A nanobody against L-dopachrome isomerase, one substitution at a time

A lysine projects from a helix of L-dopachrome isomerase from Cyanophyceae, where it meets both a tyrosine and an aspartate of the starting nanobody. That helix, a second helix and nearby loop residues form the target site. All structures and outcomes here are computed rather than measured, so every statement about binding is a prediction.

Target sequence: MPLIKVKTSVSTPEKSQIESLLKVLSAKLAQHTGKPESYVMKAFEAEVPMTFAGTTEPVCYLEIKSVGTMKPEQTKAMSQDFCQEINQFLNVPKNRIYIDSLHL

Starting nanobody: QVQLVESGGGLVRTGGSLRLSCAASGSSVSIKYAKWYRQAPGLQREWIATILSDGSTFYASSVEGRFTGSRENEETVYLYLNNLEPEDTAVYYCEVFLEKEKKDYWGQGTQVTVSS

A model of the two together, with the target as the first chain:
């Protein structure tokens, strides 16, 4: 079961922005993995108490679970794509976005 | 080669309307989704709309009810701007994700100016 989980310290965005972000991430996952979007579970959590590099400045943790294997180049391309999307939607600096990809 | 062309901006009075166009050109292009952003001078870029290939649309609360995104075909999307206010003055950008290329492309922006 594919899973996309977003955790961030920023204030809760508008509901429509969250829904748009999750739909966009699901579409990107499908394109990068070559698998259909069906039954991708997606979750978003804002205002999480978080620190990074000793500060409470904005951060985002993105967990992606998918089935199958990906070449390192594919994982890198997908991570860069997701990182750009988080930066654009949440205004979190790219160097404060962590992406954890688990391929089962 | 993919090129993304935005058009339809201009000067309009308060209460007026405009139609912005975002067209991708290239061999066999197909837009998976499009997003619209805007940026006023000195401000951060603001997301305003998303249009998915399945017809779903999402809007920022600042524009919901006034702006409507639509998909003309696989290569072109529109953003209809209605009941414009001076606060809507900005450069409007289209971002598209193309299925074949698996990449995001940005337009150069189109200026919308709303006068009193």
């Amino acid at each position: 079961m594919p899973l996309i989980k977003v955790k961030t310290s920023v204030s809760t965005p508008e509901k429509s922005q969250i829904e748009s972000l999750l739909k966009v991430l699901s579409a990107k996952l499908a394109q990068h993995t070559g698998k259909p979007e069906s039954y991708v579970m997606k979750a978003f959590e804002a205002e999480v108490p978080m620190t990074f590099a000793g500060t409470t400045e904005p951060v985002c943790y993105l967990e992606i679970k998918s089935v199958g294997t990906m070449k390192p180049e594919q994982t890198k391309a997908m991570s860069q794509d997701f990182c750009q999307e988080i930066n654009q939607f949440l205004n979190v600096p790219k160097n404060r976005i962590y992406i954890d990809s688990l391929h089962l | 080669q993919v090129q993304l062309v935005e058009s339809g901006g201009g000067l309009v009075r308060t209460g007026g309307s405009l139609r912005l166009s975002c067209a991708a050109s290239g061999s066999s292009v197909s837009i998976k989704y499009a997003k619209w952003y805007r940026q006023a001078p000195g401000l951060q870029r603001e997301w305003i709309a998303t249009i998915l290939s399945d017809g779903s649309t999402f809007y920022a609360s600042s524009v919901e009810g006034r702006f409507t995104g639509s998909r003309e075909n696989e290569e072109t999307v529109y953003l209809y701007l209605n009941n414009l206010e001076p606060e809507d003055t900005a450069v409007y950008y289209c971002e598209v994700f193309l299925e074949k290329e698996k990449k995001d492309y940005w337009g150069q922006g189109t200026q919308v100016t709303v006068s009193s």

Residues are numbered sequentially along each chain, not by an antibody scheme. Each round makes a substitution in the template, the best design so far.

What does Y59P in the nanobody's CDR2 do? Predicted binding is greatly reduced. Y59 hydrogen-bonds through its backbone to target S16, whereas the proline variant cannot be placed reliably on the target. Proline restricts the backbone and lacks an amide hydrogen, so it may disturb the local shape that presents this bond.

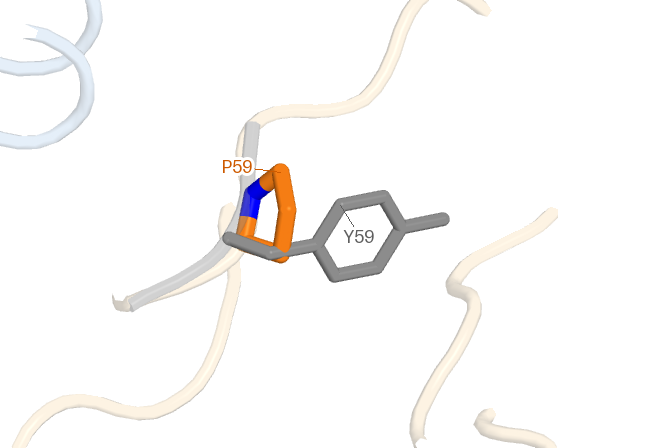
Y59P, with the old side chain gray and the new one orange; target residues, blue in these close-ups, are too distant to appear here. The close-ups each come from a single predicted structure, whose polar contacts are dashed; the discussion ignores those that don't recur across predictions.

How does D104R in CDR3 fare? It ranks lower than the template. D104 forms a salt bridge with target K28 while lying near the like-charged D81 and E85. Arginine might suit those target acids, but it would put a positive charge beside K28. The variant's pose is uncertain, so the importance of that salt bridge is an inference.

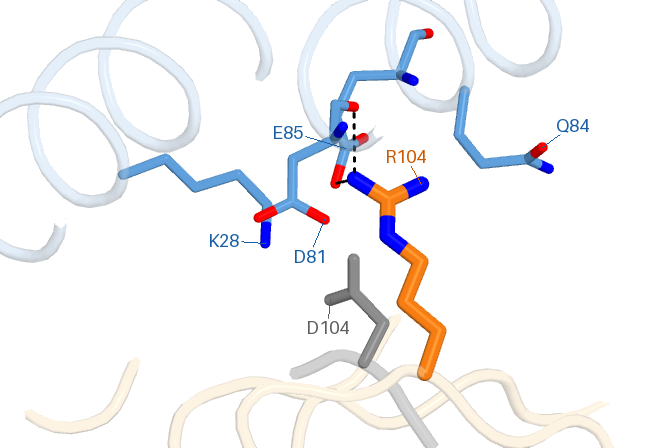
D104R with target K28, D81, Q84 and E85.

What follows from K35D in CDR1? The variant is far less likely to bind, by the model. K35 makes a salt bridge with target E85 and rests against F89. No dependable pose emerges with aspartate, which is too short to follow the lysine's path and would probably be repelled by E85.

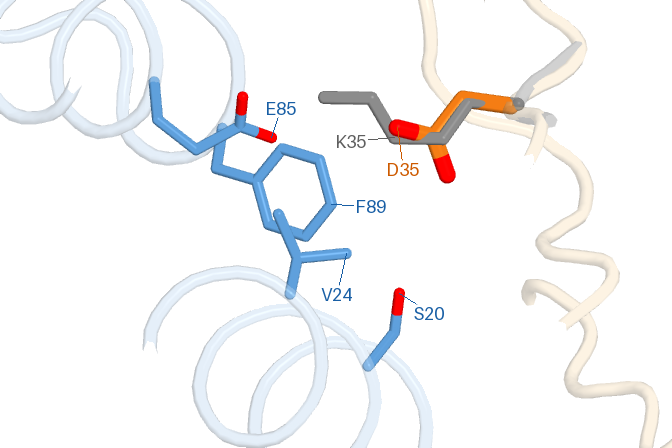
K35D, laid onto the template's pose, with target S20, V24, E85 and F89.

What is the effect of F97V in CDR3? Predicted binding is reduced. The F97 ring lies against target K28 and Q31, and the smaller valine only grazes them. The nanobody's K102 picks up a contact with target H32, apparently without compensating. Long polar side chains have hydrocarbon stems, and a broad ring probably covers these better than valine can.

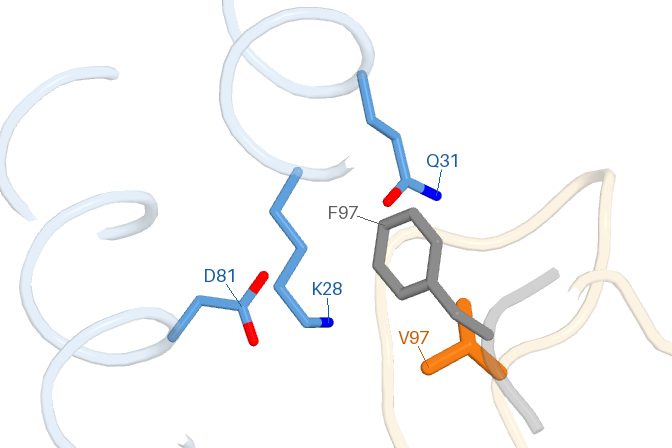
F97V with target K28, Q31 and D81.

Where does K102R, also in CDR3, rank? It ranks lower than the template. Lysine leans on target Q31, and arginine keeps that contact while adding a hydrogen bond involving the backbone. The contacts do not explain the decline, and they show that an extra hydrogen bond need not bring a better prediction.

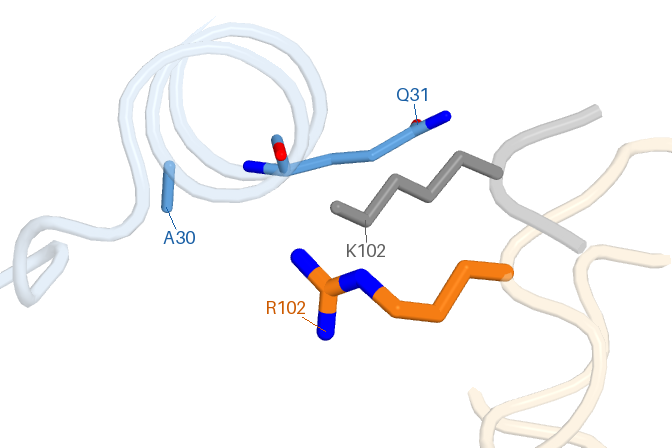
K102R with target A30 and Q31.

What happens with D104E? Predicted binding is essentially unchanged, and the template keeps D104. Glutamate preserves the salt bridge with target K28 and is likewise close to D81 and E85. Taken with the arginine result, this suggests that negative charge matters more here than exact length, despite the neighboring target acids.

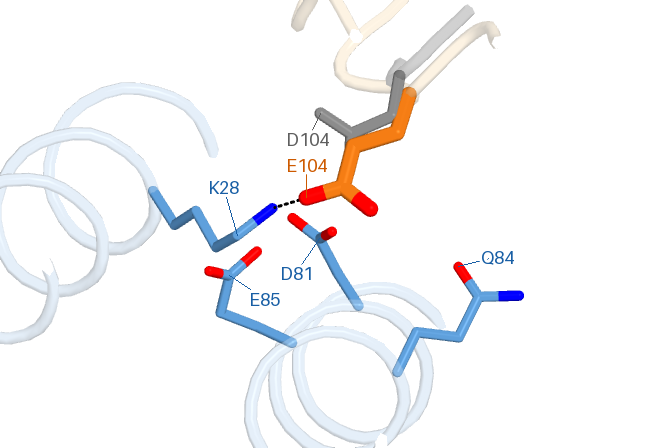
D104E with target K28, D81, Q84 and E85.

How does the model judge L52N in CDR2? The variant scores far below the template. L52 sits against target K23, while the asparagine version has no well-defined position on the target. The two side chains are similar in size, so the likely problem is polarity: an amide is a poor substitute for leucine against the nonpolar part of a lysine.

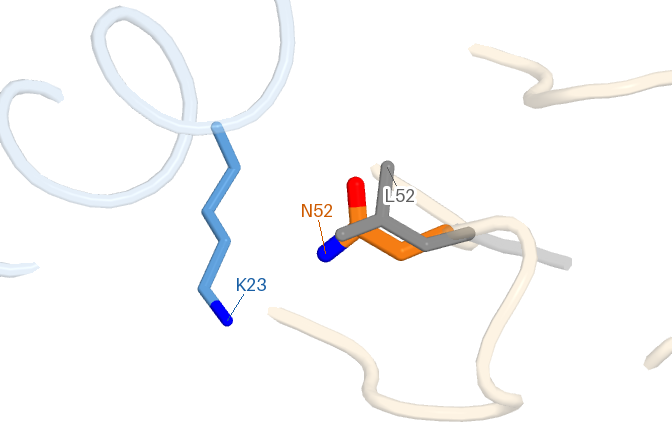
L52N, laid onto the template's pose, with target K23.

What comes of Y59G? Predicted binding is reduced, though less severely than with proline. Glycine could in principle keep the backbone hydrogen bond to target S16, yet this variant's placement is also unreliable. With both a rigid and a flexible replacement ranking lower, tyrosine may be helping to hold this stretch of the nanobody in shape.

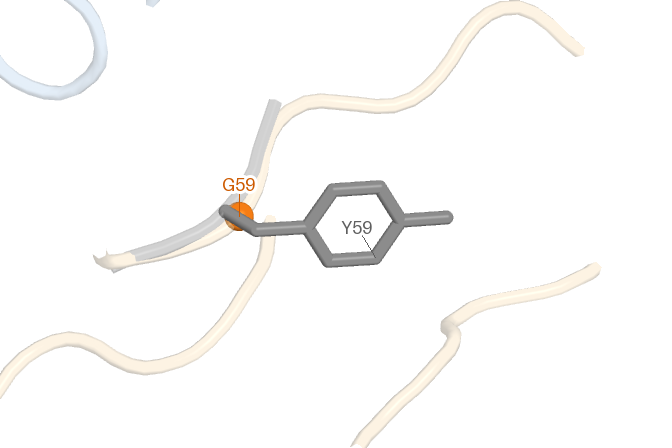
Y59G, with no target residue near enough to be drawn.

What does Y33S in CDR1 do? The variant is less likely to bind, by the model. Y33 lies across target V24 and A27 and hydrogen-bonds to K28, and with serine the model does not settle on a pose. Serine keeps a hydroxyl, but presumably has neither the reach to meet K28 nor the surface to cover the small nonpolar patch.

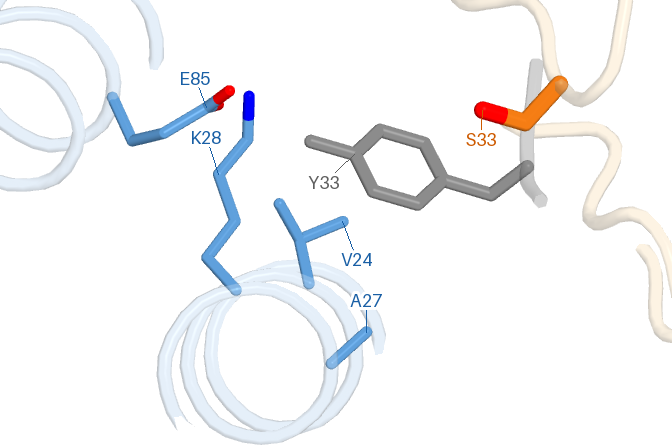
Y33S with target V24, A27, K28 and E85.

How does K102H compare with the template? It ranks about level and is not carried forward. Histidine contacts target H32 in place of Q31, while the nanobody's L98 and E101 gain backbone hydrogen bonds to Q31. The loop seems able to rearrange its contacts at little net cost, and a full positive charge at position 102 appears dispensable.

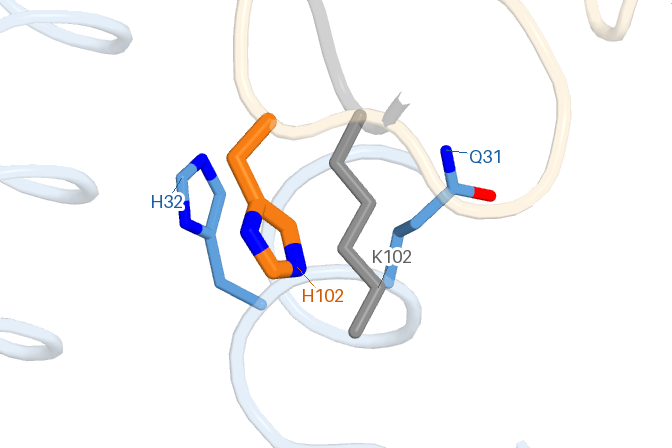
K102H with target Q31 and H32.

What is the result of F58Y in CDR2? Predicted binding is improved, and this variant becomes the template. Tyrosine covers target E19, S20 and K23 just as phenylalanine does. Elsewhere, the nanobody's E99 gains a backbone hydrogen bond to target Q31, and its K35 loses touch with F89. A hydroxyl-bearing ring may suit this polar patch, but it has no new partner, so the contacts leave the cause open.

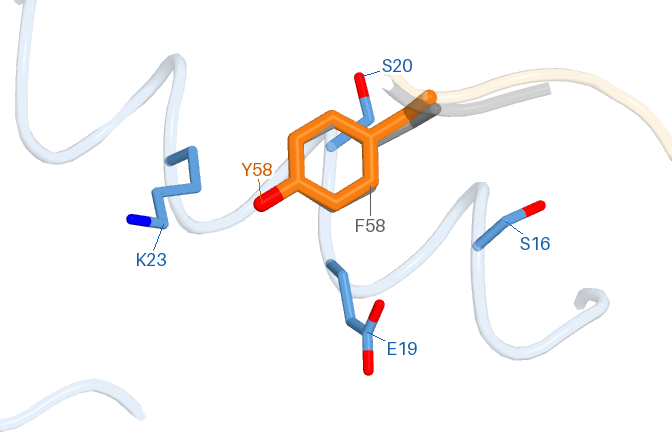
F58Y with target S16, E19, S20 and K23.

Where does Y58K stand? It ranks far lower than the template, which now carries F58Y. The tyrosine ring spans target E19, S20 and K23, whereas the lysine variant yields no trustworthy pose. Lysine could conceivably pair with E19, but it offers no flat face to the helix and brings a like charge toward K23.

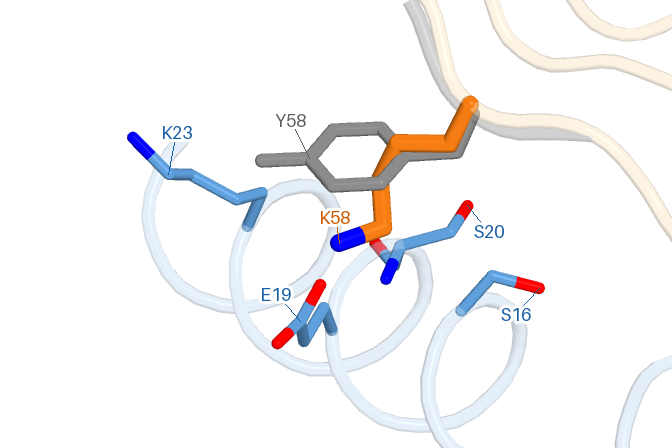
Y58K, laid onto the template's pose, with target S16, E19, S20 and K23.

What happens with T50V in CDR2? Predicted binding is sharply reduced. T50 hydrogen-bonds to target S20, and with valine the arrangement of the complex becomes uncertain. Valine has nearly the shape of threonine, with a methyl in place of the hydroxyl, so the missing hydrogen bond is the likeliest cause.

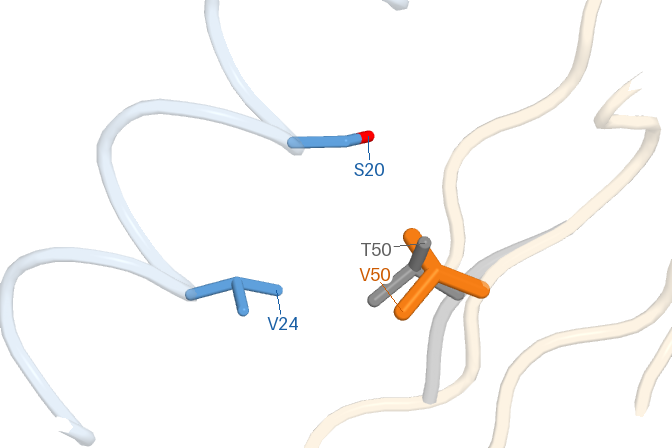
T50V with target S20 and V24.

And what of T50I? It too scores far below the template. Isoleucine cannot make the threonine's hydrogen bond to target S20, and again no convincing pose appears. Extra nonpolar bulk is evidently no remedy, even with target V24 and F89 nearby. Both replacements point to a need for the hydroxyl.

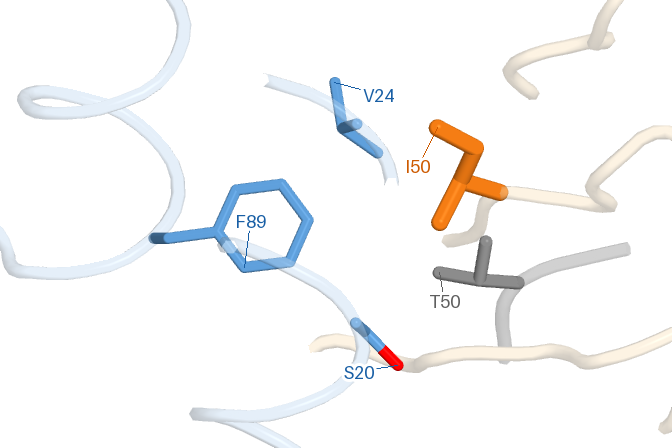
T50I with target S20, V24 and F89.

How does L52F fare? The variant is more likely to bind, by the model, and becomes the template, retaining F58Y. Leucine touches target K23, while phenylalanine extends to V24 as well. Together with the asparagine result, this suggests that the position rewards nonpolar coverage of the helix.

Other contacts shift too, so the ring's own packing may not be the whole explanation. The nanobody's K32 regains a salt bridge with target E37, and L98 and E101 take over from E99 in making backbone hydrogen bonds to target Q31. Its Y33 stops packing against target K28, and its framework W47 loses contact with S20.

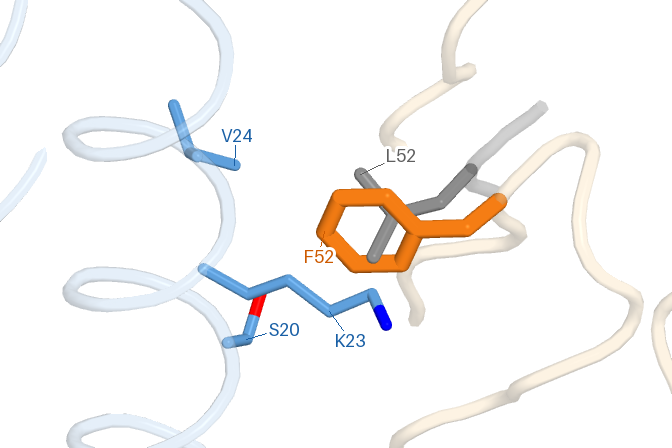
L52F with target S20, K23 and V24.

What does Y58T do to this template? Predicted binding is greatly reduced. Where tyrosine covers target E19, S20 and K23, threonine only brushes S16 and S20. The nanobody also loses the Y33 hydrogen bond to target K28, the D54 salt bridge with K23 and the L98 backbone bond to Q31. New contacts from its Y37 to target Q88 and its K102 to Q31 do not make up for this. As with lysine, removing the ring seems to unsettle the wider interface, and a hydroxyl alone is not enough.

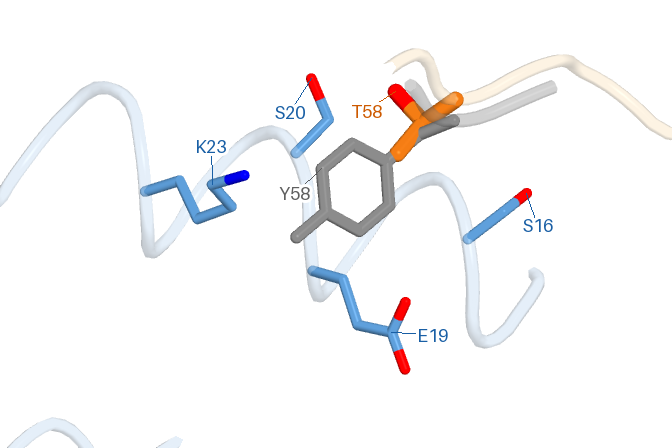
Y58T with target S16, E19, S20 and K23.

What is the effect of K32R in CDR1? Predicted binding is about the same, so the template keeps K32. Both residues form a salt bridge with target E37, and arginine also touches A27 and hydrogen-bonds to Q31. Those additions bring no clear benefit, which suggests that either basic side chain serves here.

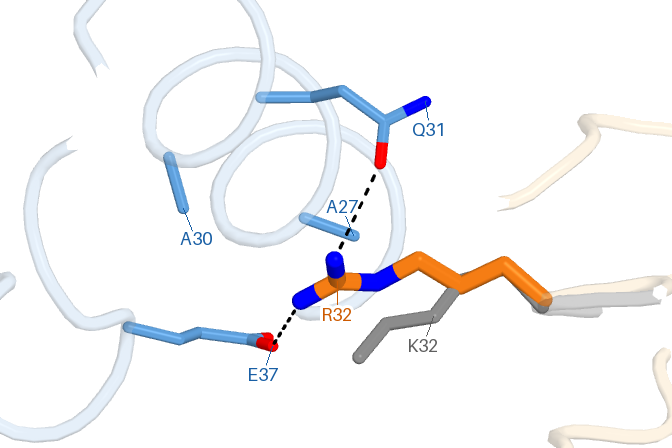
K32R with target A27, A30, Q31 and E37.

The best design overall is F58Y+L52F. It ranks far higher than the starting nanobody, and its predicted interface is moderately confident.

Final sequence: QVQLVESGGGLVRTGGSLRLSCAASGSSVSIKYAKWYRQAPGLQREWIATIFSDGSTYYASSVEGRFTGSRENEETVYLYLNNLEPEDTAVYYCEVFLEKEKKDYWGQGTQVTVSS

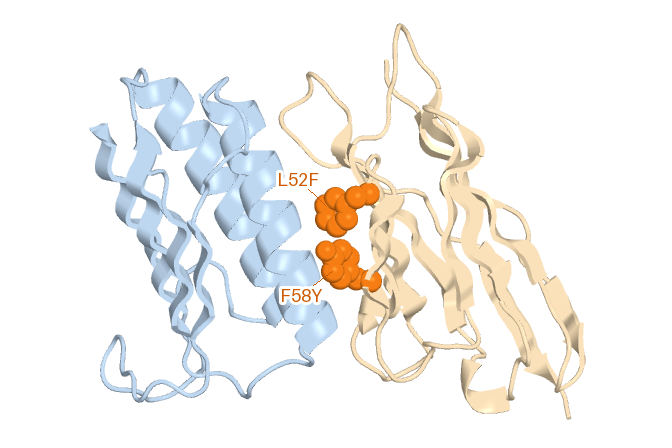
The whole final complex, with the target pale blue, the nanobody pale orange and the side chains changed by F58Y+L52F as orange spheres.

For this target, the predictions favor a binder that lays aromatic rings along the helix running through S16 to H32. On the nanobody, that means tyrosine at 58 over target E19, S20 and K23, phenylalanine at 52 over K23 and V24, tyrosine at 33 against V24 and K28, and phenylalanine at 97 against K28 and Q31. Every smaller or nonaromatic replacement tried at these positions ranks lower.

The predictions also favor well-matched polar partners around those rings: threonine at 50 for target S20, lysine at 35 for E85, either acid at 104 for K28, and lysine or arginine at 32 for E37. Tyrosine is preferred at 59, where the contact runs through the backbone, and position 102 accepts lysine or histidine better than arginine. Framework W47, S61 and W106 also meet the target, as do D54 and S56 in CDR2, but these positions are untested. The changes to avoid, by the model, are reversing the charge at 35 or 104, removing the hydroxyl at 50, placing proline or glycine at 59, and swapping the side chains that cover the helix for small or polar ones without a ring.